# Mutating an antibody Fv against a FeoA-like protein

The target is a bacterial ferrous iron transporter FeoA-like domain-containing protein.

Target sequence (residues named without a prefix): MMPLTMAKAGETVTVRKISGKDDVRQHLAELGFVVDSAVTVVSEIGGNLIVQVKDSRIALDKTMANRIMI

Starting Fv (heavy chain H: and light chain L:, each numbered sequentially): VH: QVQLVQSGAEVKKPGSSVKVSCKASGGKLRYHGVSWVRQAPGQGLEYLGWIQVFFESAKYNEKFKGRVTITADKSTSTAYMELSSLRSEDTAVYYCARQDISEDGLDYKLYWGQGTMVTVSS VL: DVVMTQSPLSLPVTLGQPASISCRSSQSLVDSNGNTLLYWFQQRPGQSPRRLIYKVSNRDSGVPDRFSGSGSGTDFTLKISRVEAEDVGVYYCMQMVGDISTFGQGTKLEIK

Structure prediction before any mutation:
Amino acid sequence: MMPLTMAKAGETVTVRKISGKDDVRQHLAELGFVVDSAVTVVSEIGGNLIVQVKDSRIALDKTMANRIMI
Amino acid sequence: QVQLVQSGAEVKKPGSSVKVSCKASGGKLRYHGVSWVRQAPGQGLEYLGWIQVFFESAKYNEKFKGRVTITADKSTSTAYMELSSLRSEDTAVYYCARQDISEDGLDYKLYWGQGTMVTVSS
Amino acid sequence: DVVMTQSPLSLPVTLGQPASISCRSSQSLVDSNGNTLLYWFQQRPGQSPRRLIYKVSNRDSGVPDRFSGSGSGTDFTLKISRVEAEDVGVYYCMQMVGDISTFGQGTKLEIK
Repeated sequence: MMPLTMAKAGETVTVRKISGKDDVRQHLAELGFVVDSAVTVVSEIGGNLIVQVKDSRIALDKTMANRIMI
Repeated sequence: QVQLVQSGAEVKKPGSSVKVSCKASGGKLRYHGVSWVRQAPGQGLEYLGWIQVFFESAKYNEKFKGRVTITADKSTSTAYMELSSLRSEDTAVYYCARQDISEDGLDYKLYWGQGTMVTVSS
Repeated sequence: DVVMTQSPLSLPVTLGQPASISCRSSQSLVDSNGNTLLYWFQQRPGQSPRRLIYKVSNRDSGVPDRFSGSGSGTDFTLKISRVEAEDVGVYYCMQMVGDISTFGQGTKLEIK
């Protein structure tokens, strides 16, 4: 199990666990980051990981991305 | 087309604080970043920091760390920059800029506010 | 911090002639995906900055084709093939490789 920041650009991964406080977990869940959801890493821009989840492109800073275990 | 409207000009005394607002018009800030940049009279552009609005996660230029606070209210589509312990050197036009992820996901498109003049004088 | 250094800082140009602006970074602007995150902005007098070029050489929407960008690694150039009156203003390069973006000092373009 590794953080999302270790995934390569172009790679689609499955969320295994979301770590952290309830508020952060809730925020990530609202965007579609829940266990068993698919996440595609698109790129990294200015220290932010750009990901595709459901119908949305989301910029995650490394703190947020490290909370998503794959 | 997205428009950002900033709050009006401010005149402040040294040692006080200023809070500049930046409201999205024709779009929402919820899924975007907002950057803050300033420009002292006759000088170049200087980056203050930015915020990922949905997570309320801000990053700051180390030069301003401890004096600058960047926040956002996703329900009102408004970002804020607060600068404390003002000095005359902080006299500048303060710009916000919305960072939209491009269609291919490989860069940001930037939409600038009109700027807010902050004058610090005793 | 990544230091961005522009030259020249003042660029008087005869109308209709080419202009060239140099930008040098203190470190590579290539990100982990192989993209070079170098941008050019134009600021006309009394206006907010406007993005001209993204990722070294890509013109933004509505930017005339007389503007072109080139370069790699740490050395970048903005060129205007034929300067027009509306090109007067200050031009900035900017990097987005780090957590915090930084700008060059600006190049003031004026018509002689």

All structures and effects on binding described here are computed predictions rather than measurements.

## H:S57T/L:D99E

Does H:S57T/L:D99E reduce the antibody's affinity for the target?

Prediction: No, it raises it.

In CDR-H2, H:S57 grazes D61, and the slightly larger threonine also brushes M64. In CDR-L3, L:D99 skims G46 and G47, while glutamate skims only G46. These faint contacts do not explain the gain, and neither mutation can take sole credit. This mutant becomes the working design.

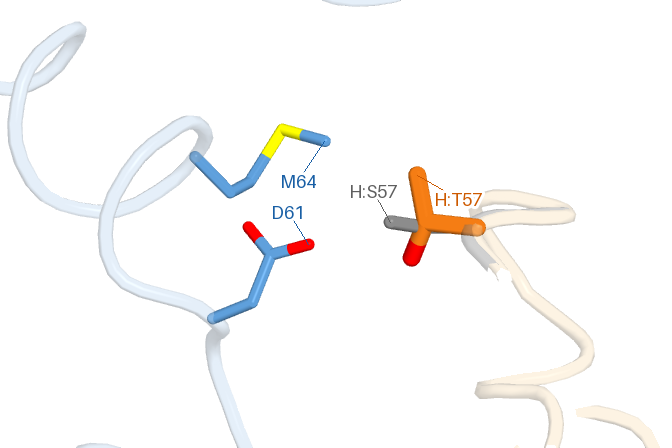
H:S57T beside D61 and M64, with the old side chain in gray, the new one in orange and target residues in blue. In every panel, a dashed line is a polar contact in that particular model; a bond that most other predictions lack is treated as absent in the text.

## H:F54M/H:D104R

How would you summarise the effect of H:F54M/H:D104R?

Prediction: Greatly reduced binding.

H:F54 in CDR-H2 rests against the helical residues H27 and L31, and H:D104 in CDR-H3 grazes V42 and R57. The mutant cannot be reliably placed on the target. Losing the aromatic ring or bringing a positive charge near R57 could be responsible. Neither mutation is kept.

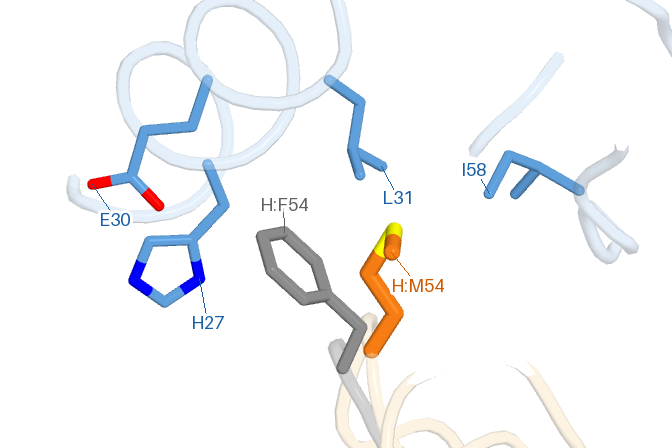
H:F54M overlaid on the working design's pose, with H27, E30, L31 and I58.

## H:Q52V

If H:Q52V were made, would binding suffer?

Prediction: Yes, it would suffer severely.

H:Q52 in CDR-H2 hydrogen-bonds to the backbone of A59, in a target strand. Valine is shorter and has no polar group to make that bond, which may be why no convincing complex emerges. Glutamine stays.

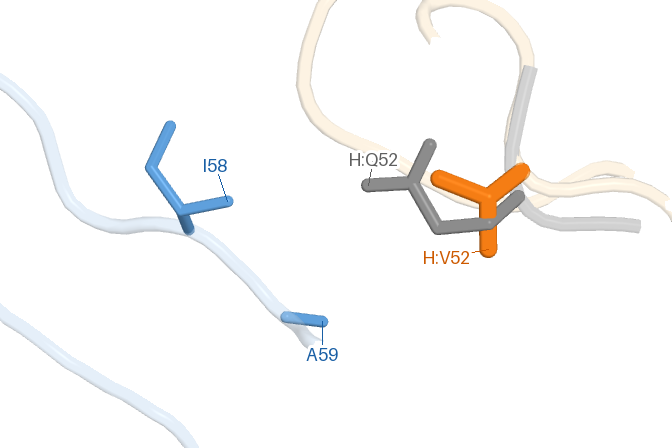
H:Q52V with target residues I58 and A59.

## H:I101D/H:Y108F

What consequence does H:I101D/H:Y108F have for binding?

Prediction: Binding becomes much weaker.

In CDR-H3, H:I101 nestles against I50, R57, I58 and A59, while H:Y108 leans on I45 and hydrogen-bonds to N48. Aspartate brings a charge to a largely hydrophobic patch, and phenylalanine lacks tyrosine's hydroxyl. Either could account for the mutant's uncertain placement, and both are dropped.

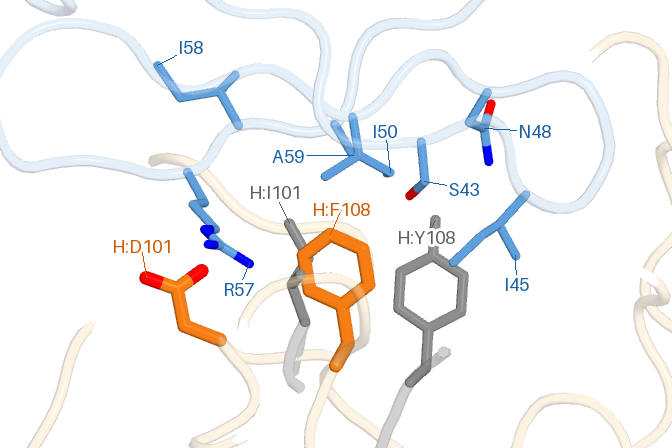
H:I101D/H:Y108F among I45, N48, I50, R57, I58 and A59.

## H:Y31W/L:L37N

Does H:Y31W/L:L37N lower affinity?

Prediction: No, it leaves it about as it is.

H:Y31 in CDR-H1 lies against the target's L31, whereas tryptophan finds no steady partner. In CDR-L1, L:L37N exchanges a faint contact with I45 for one with G46. Elsewhere, L:M96 settles on G46, L:N33 loses its packing with S43, and L:D31 and L:E99 approach the like charges of E44 and D61, respectively. Gains and losses may cancel, and the working design stands.

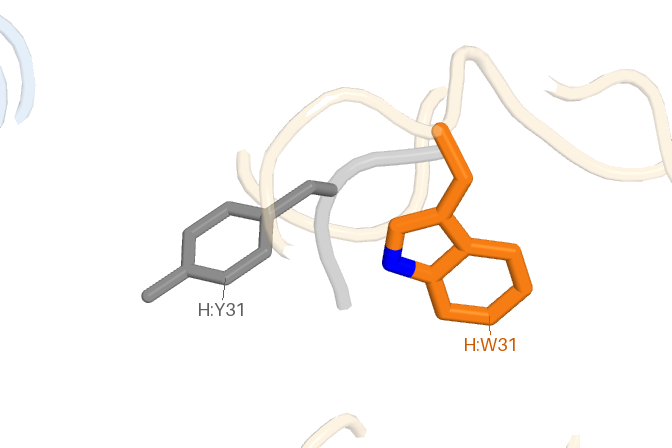
H:Y31W with the earlier binder overlaid on the new pose and no target residue close enough to draw.

## H:L106F

What is the net effect of H:L106F?

Prediction: Essentially unaltered binding.

H:L106 in CDR-H3 skims S43 and I45. Phenylalanine sits more firmly against S43, and H:Q52 gains packing with I58. A ring on a small polar residue probably buries little hydrophobic surface. Leucine is retained.

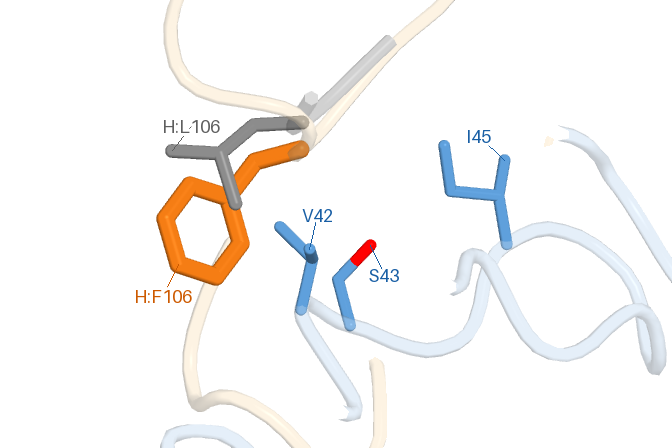
H:L106F near V42, S43 and I45.

## H:G105E

Would binding suffer with H:G105E?

Prediction: Yes, by a wide margin.

H:G105 in CDR-H3 hydrogen-bonds to S43 through its backbone, while the glutamate mutant has no dependable bound structure. Glycine allows tight turns and close approaches, so a side chain here may distort the loop or crowd the target. Glycine stays.

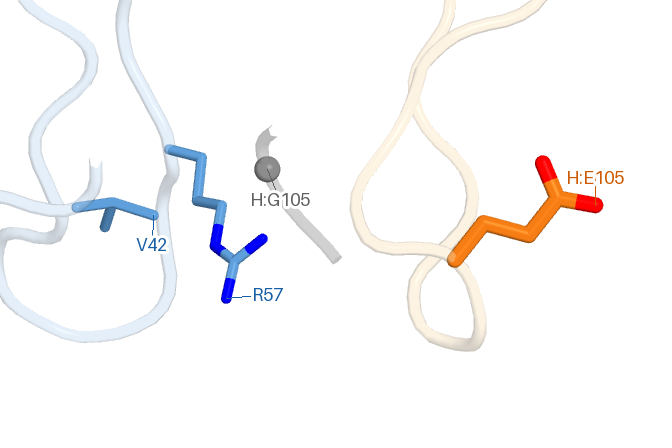
H:G105E overlaid on the working design's pose, with V42 and R57.

## L:V97L/L:G98L

What does L:V97L/L:G98L do to binding?

Prediction: Very little; binding is about unchanged.

Before and after, these CDR-L3 positions only brush a target loop, L:97 at G46 and G47 and L:98 at G46. L:N33 also loses its packing with S43. The glycines of that loop seem to offer the leucines little to grip, and the pair is not adopted.

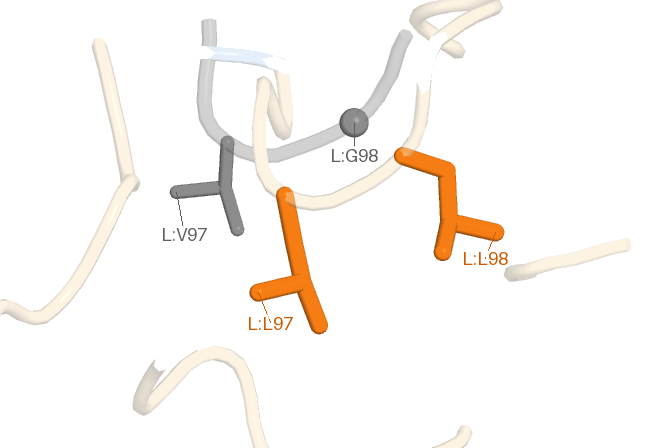
L:V97L/L:G98L, with no target residue close enough to draw.

## H:D104I

Does H:D104I reduce affinity?

Prediction: Yes, it reduces it sharply.

H:D104 only grazes V42 and R57, yet the mutant cannot be placed with confidence. Such light contacts do not explain the loss. The aspartate may shape CDR-H3 or complement the charge of R57, and either role would also fit the earlier mutant containing H:D104R. Aspartate is kept.

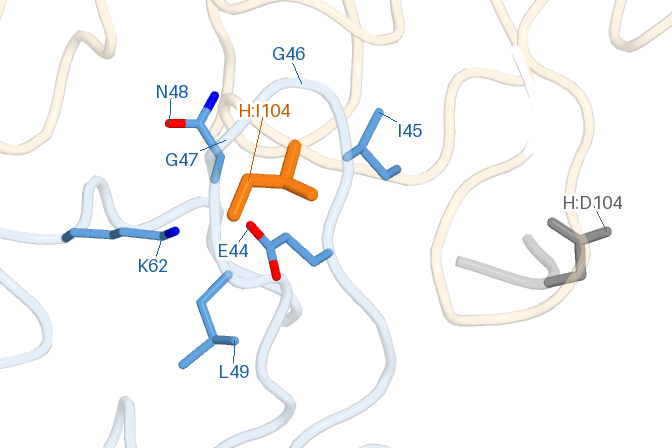
H:D104I overlaid on the working design's pose, with E44 through L49 and K62.

## H:D107Y

How would you sum up the effect of H:D107Y?

Prediction: Enhanced binding.

Aspartate and tyrosine alike just reach I45 from this CDR-H3 position, though H:Q52 gains packing with I58. That packing also appears with H:L106F, to no benefit, so the contacts leave the gain unexplained. Removing a charge near hydrophobic I45 may help. H:D107Y joins the working design.

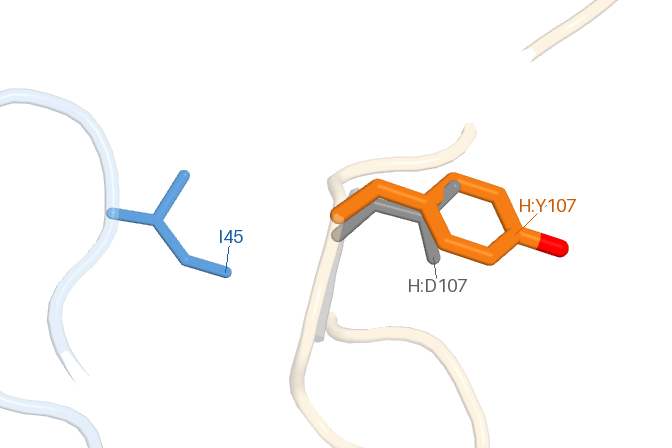
H:D107Y beside the target's I45.

## H:F55N

If H:F55N were introduced, would binding suffer?

Prediction: Yes, it would.

H:F55 in CDR-H2 covers a mostly hydrophobic patch of H27, L28, L31, I58, L60 and M64, of which asparagine keeps only M64. The H:Q52 packing with I58 and a salt bridge from H:K59 to D61 also go. H:R30 gains a salt bridge to E30 and H:F54 reaches L28, apparently too little to replace the ring. Phenylalanine stays.

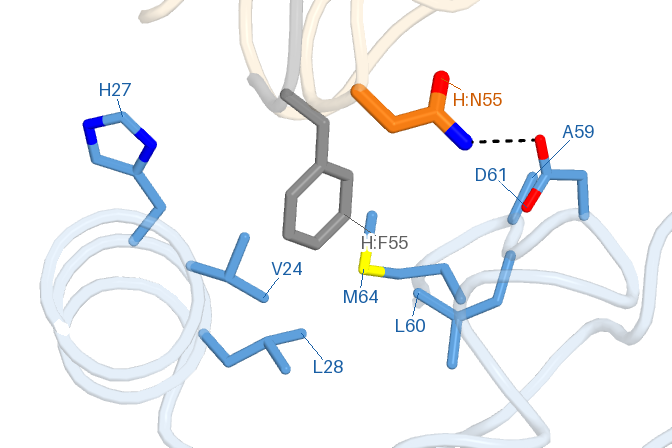
H:F55N with H27, L28, L60, D61 and M64.

## L:D31N

What consequence does L:D31N have for binding?

Prediction: None of note; binding is about the same.

L:D31 in CDR-L1 makes glancing contact with E44, another acid. Neutral asparagine hydrogen-bonds to the E44 backbone, while H:Q52 loses its packing with I58. The new bond seems insufficient in this setting, and the working design keeps aspartate.

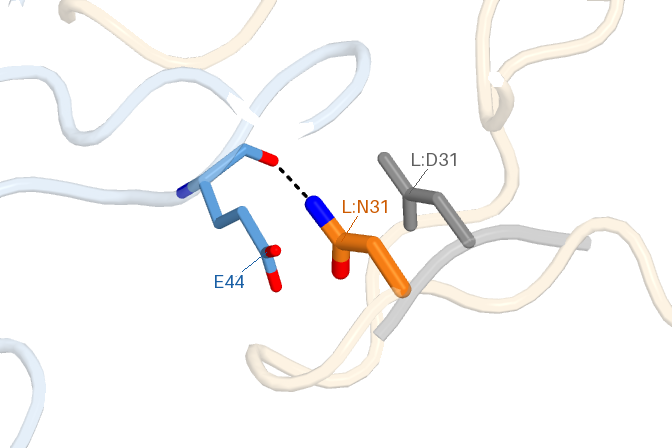
L:D31N beside the target's E44.

## H:I101V/H:Y107D

Does H:I101V/H:Y107D weaken affinity?

Prediction: Yes, it weakens it greatly.

The smaller H:V101 holds I50 and A59 but gives up R57 and I58, while H:107 still only brushes I45. Hydrogen bonds form from H:T57 to D61 and from the H:D104 backbone to R57. Lost are the H:Q52 packing with I58, the H:K59 salt bridge to D61 and the L:N33 bond to the E44 backbone. Undoing H:D107Y probably costs something, and thinner packing at H:101 may add to it. Both mutations are discarded.

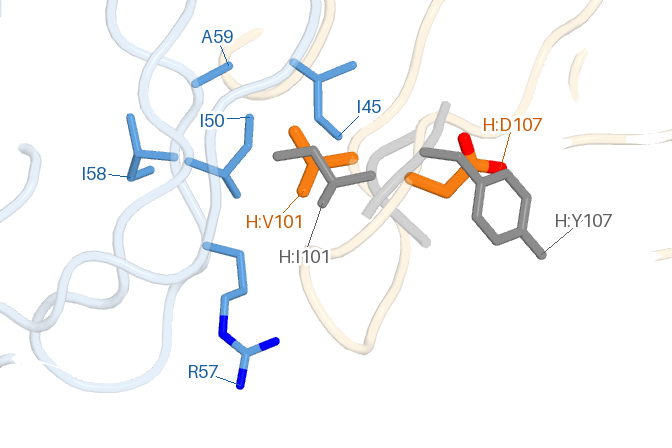
H:I101V/H:Y107D among I45, I50, R57, I58 and A59.

## H:S102R/H:L106D

In brief, what follows from H:S102R/H:L106D?

Prediction: Much reduced binding.

In CDR-H3, H:S102 grazes R57 and H:L106 grazes S43 and I45. The mutant yields no trustworthy complex. Arginine might repel R57, or aspartate might sit poorly beside I45, but the two effects cannot be separated. The working design is unchanged.

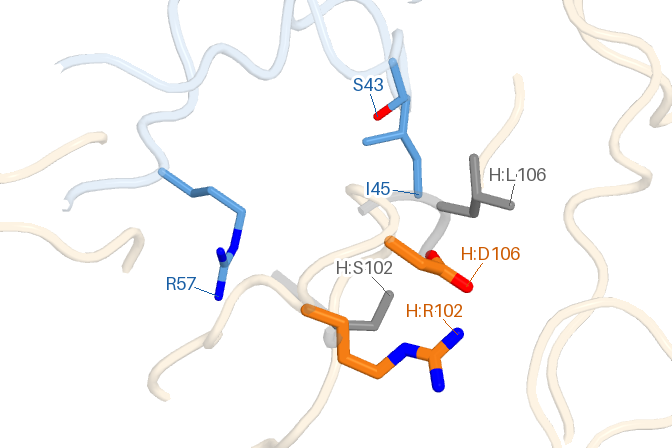
H:S102R/H:L106D near S43, I45 and R57.

## L:N33R

Would binding suffer if L:N33R were made?

Prediction: No, it would hold roughly steady.

L:N33 in CDR-L1 rests on S43 and hydrogen-bonds to the E44 backbone. The longer arginine keeps S43, reaches A9 and bonds to the A7 backbone instead. This looks like an even trade, and asparagine remains.

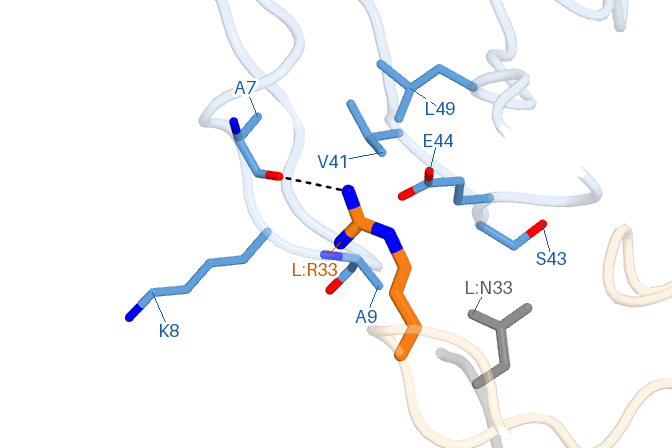
L:N33R with A7, A9, S43 and E44.

## H:F55R/L:G98F

What happens to binding with H:F55R/L:G98F?

Prediction: It becomes far weaker.

Arginine puts a charge where H:F55 meets L28, L31 and their hydrophobic neighbours, and phenylalanine adds bulk where L:G98 skims G46. No reliable binding arrangement is found. Since L:98 tolerates leucine in an earlier pair, H:F55R is the likelier cause, though it is not tested alone. Neither is kept.

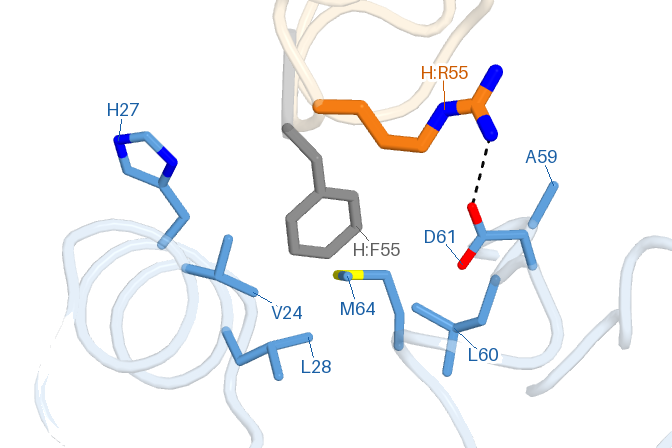
H:F55R with V24, H27, L28, L60 and M64.

## H:F55M/H:I101W

Does H:F55M/H:I101W reduce affinity?

Prediction: Yes, drastically.

H:F55 spans the patch around L28, L31 and M64, and H:I101 fits against I50 and R57 through A59. Both replacements are hydrophobic, yet the mutant's position on the target is unresolved. Shape probably matters too: methionine lacks the flat ring, and tryptophan may be too large. Both are set aside.

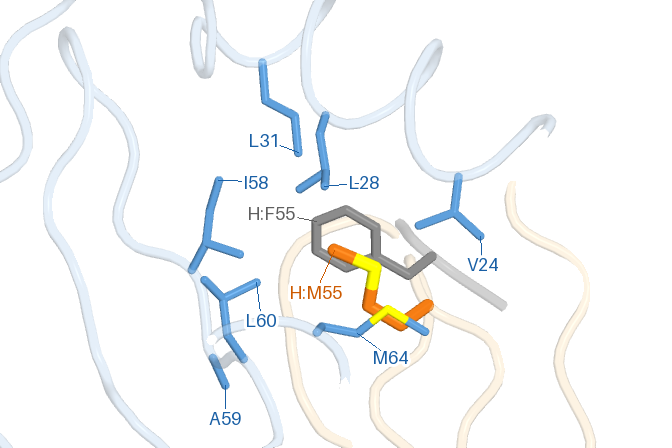
H:F55M among L28, L31, I58, L60 and M64.

## H:Y108I/L:D31N

How would you summarise the effect of H:Y108I/L:D31N?

Prediction: Enhanced binding.

H:Y108 lies against I45 and I50 and hydrogen-bonds to N48, while isoleucine keeps only I45. L:D31N again turns a glancing contact with E44 into a bond to its backbone. L:N33 loses its own bond there but gains A9, L:M96 closes on I45, and H:Q52 loses its packing with I58. Because L:D31N alone changes little, the gain appears to need H:Y108I, by itself or in combination, perhaps because a smaller side chain lets both chains gather around I45. Both mutations are carried forward.

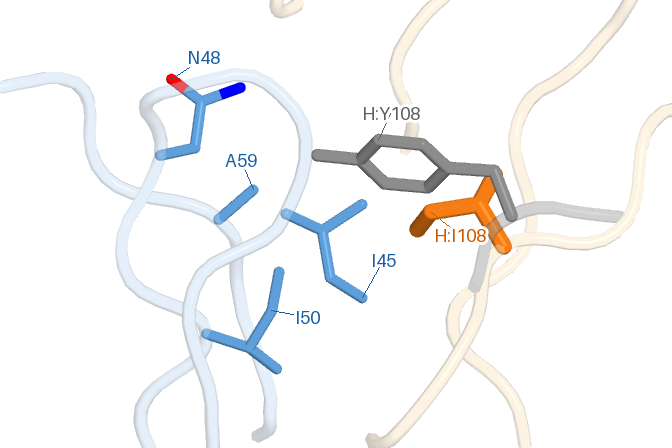
H:Y108I with I45, N48, I50 and A59.

## The final design

The best design overall carries H:S57T/H:D107Y/H:Y108I/L:D31N/L:D99E. It is predicted to bind far better than the starting Fv, and its interface is modelled with confidence.

Final sequence: VH: QVQLVQSGAEVKKPGSSVKVSCKASGGKLRYHGVSWVRQAPGQGLEYLGWIQVFFETAKYNEKFKGRVTITADKSTSTAYMELSSLRSEDTAVYYCARQDISEDGLYIKLYWGQGTMVTVSS VL: DVVMTQSPLSLPVTLGQPASISCRSSQSLVNSNGNTLLYWFQQRPGQSPRRLIYKVSNRDSGVPDRFSGSGSGTDFTLKISRVEAEDVGVYYCMQMVGEISTFGQGTKLEIK

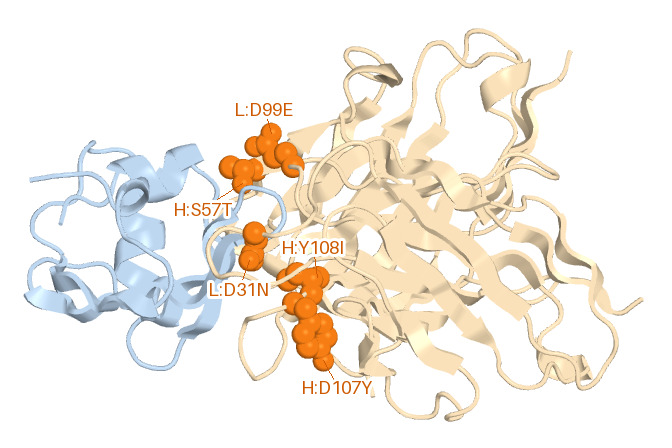
The whole final complex, with the target in pale blue, the binder in pale orange and side chains that differ from the start as orange spheres.

## What this target wants from a binder

The predictions favor well-fitted hydrophobic side chains at the core: phenylalanine at H:55 against L28, L31, L60 and M64, and isoleucine at H:101 against I50, R57 and I58. The aromatic H:F54 and H:Y31 cover the helix around L31, while H:I108, L:L37 and L:M96 surround I45. The evidence for H:F54 and H:I101 is less direct, since they change only in double mutants.

They also favor hydrogen bonds involving backbone atoms along the target's strands: glutamine at H:52 to A59, the H:E103 backbone to R57, glycine at H:105 to S43 and, alongside H:I108, asparagine at L:31 to E44. H:K59 supplies a salt bridge to D61. Aspartate at H:104, tyrosine at H:107 and the H:T57/L:E99 pair are preferred despite making little contact.

The predictions argue against polar or charged residues on the hydrophobic patches, against replacing H:Q52, H:D104 or H:G105, and probably against resizing H:I101 or placing positive charge near R57. Extra bulk at the edges, as in H:L106F, L:N33R or L:V97L/L:G98L, is expected to leave binding about where it is.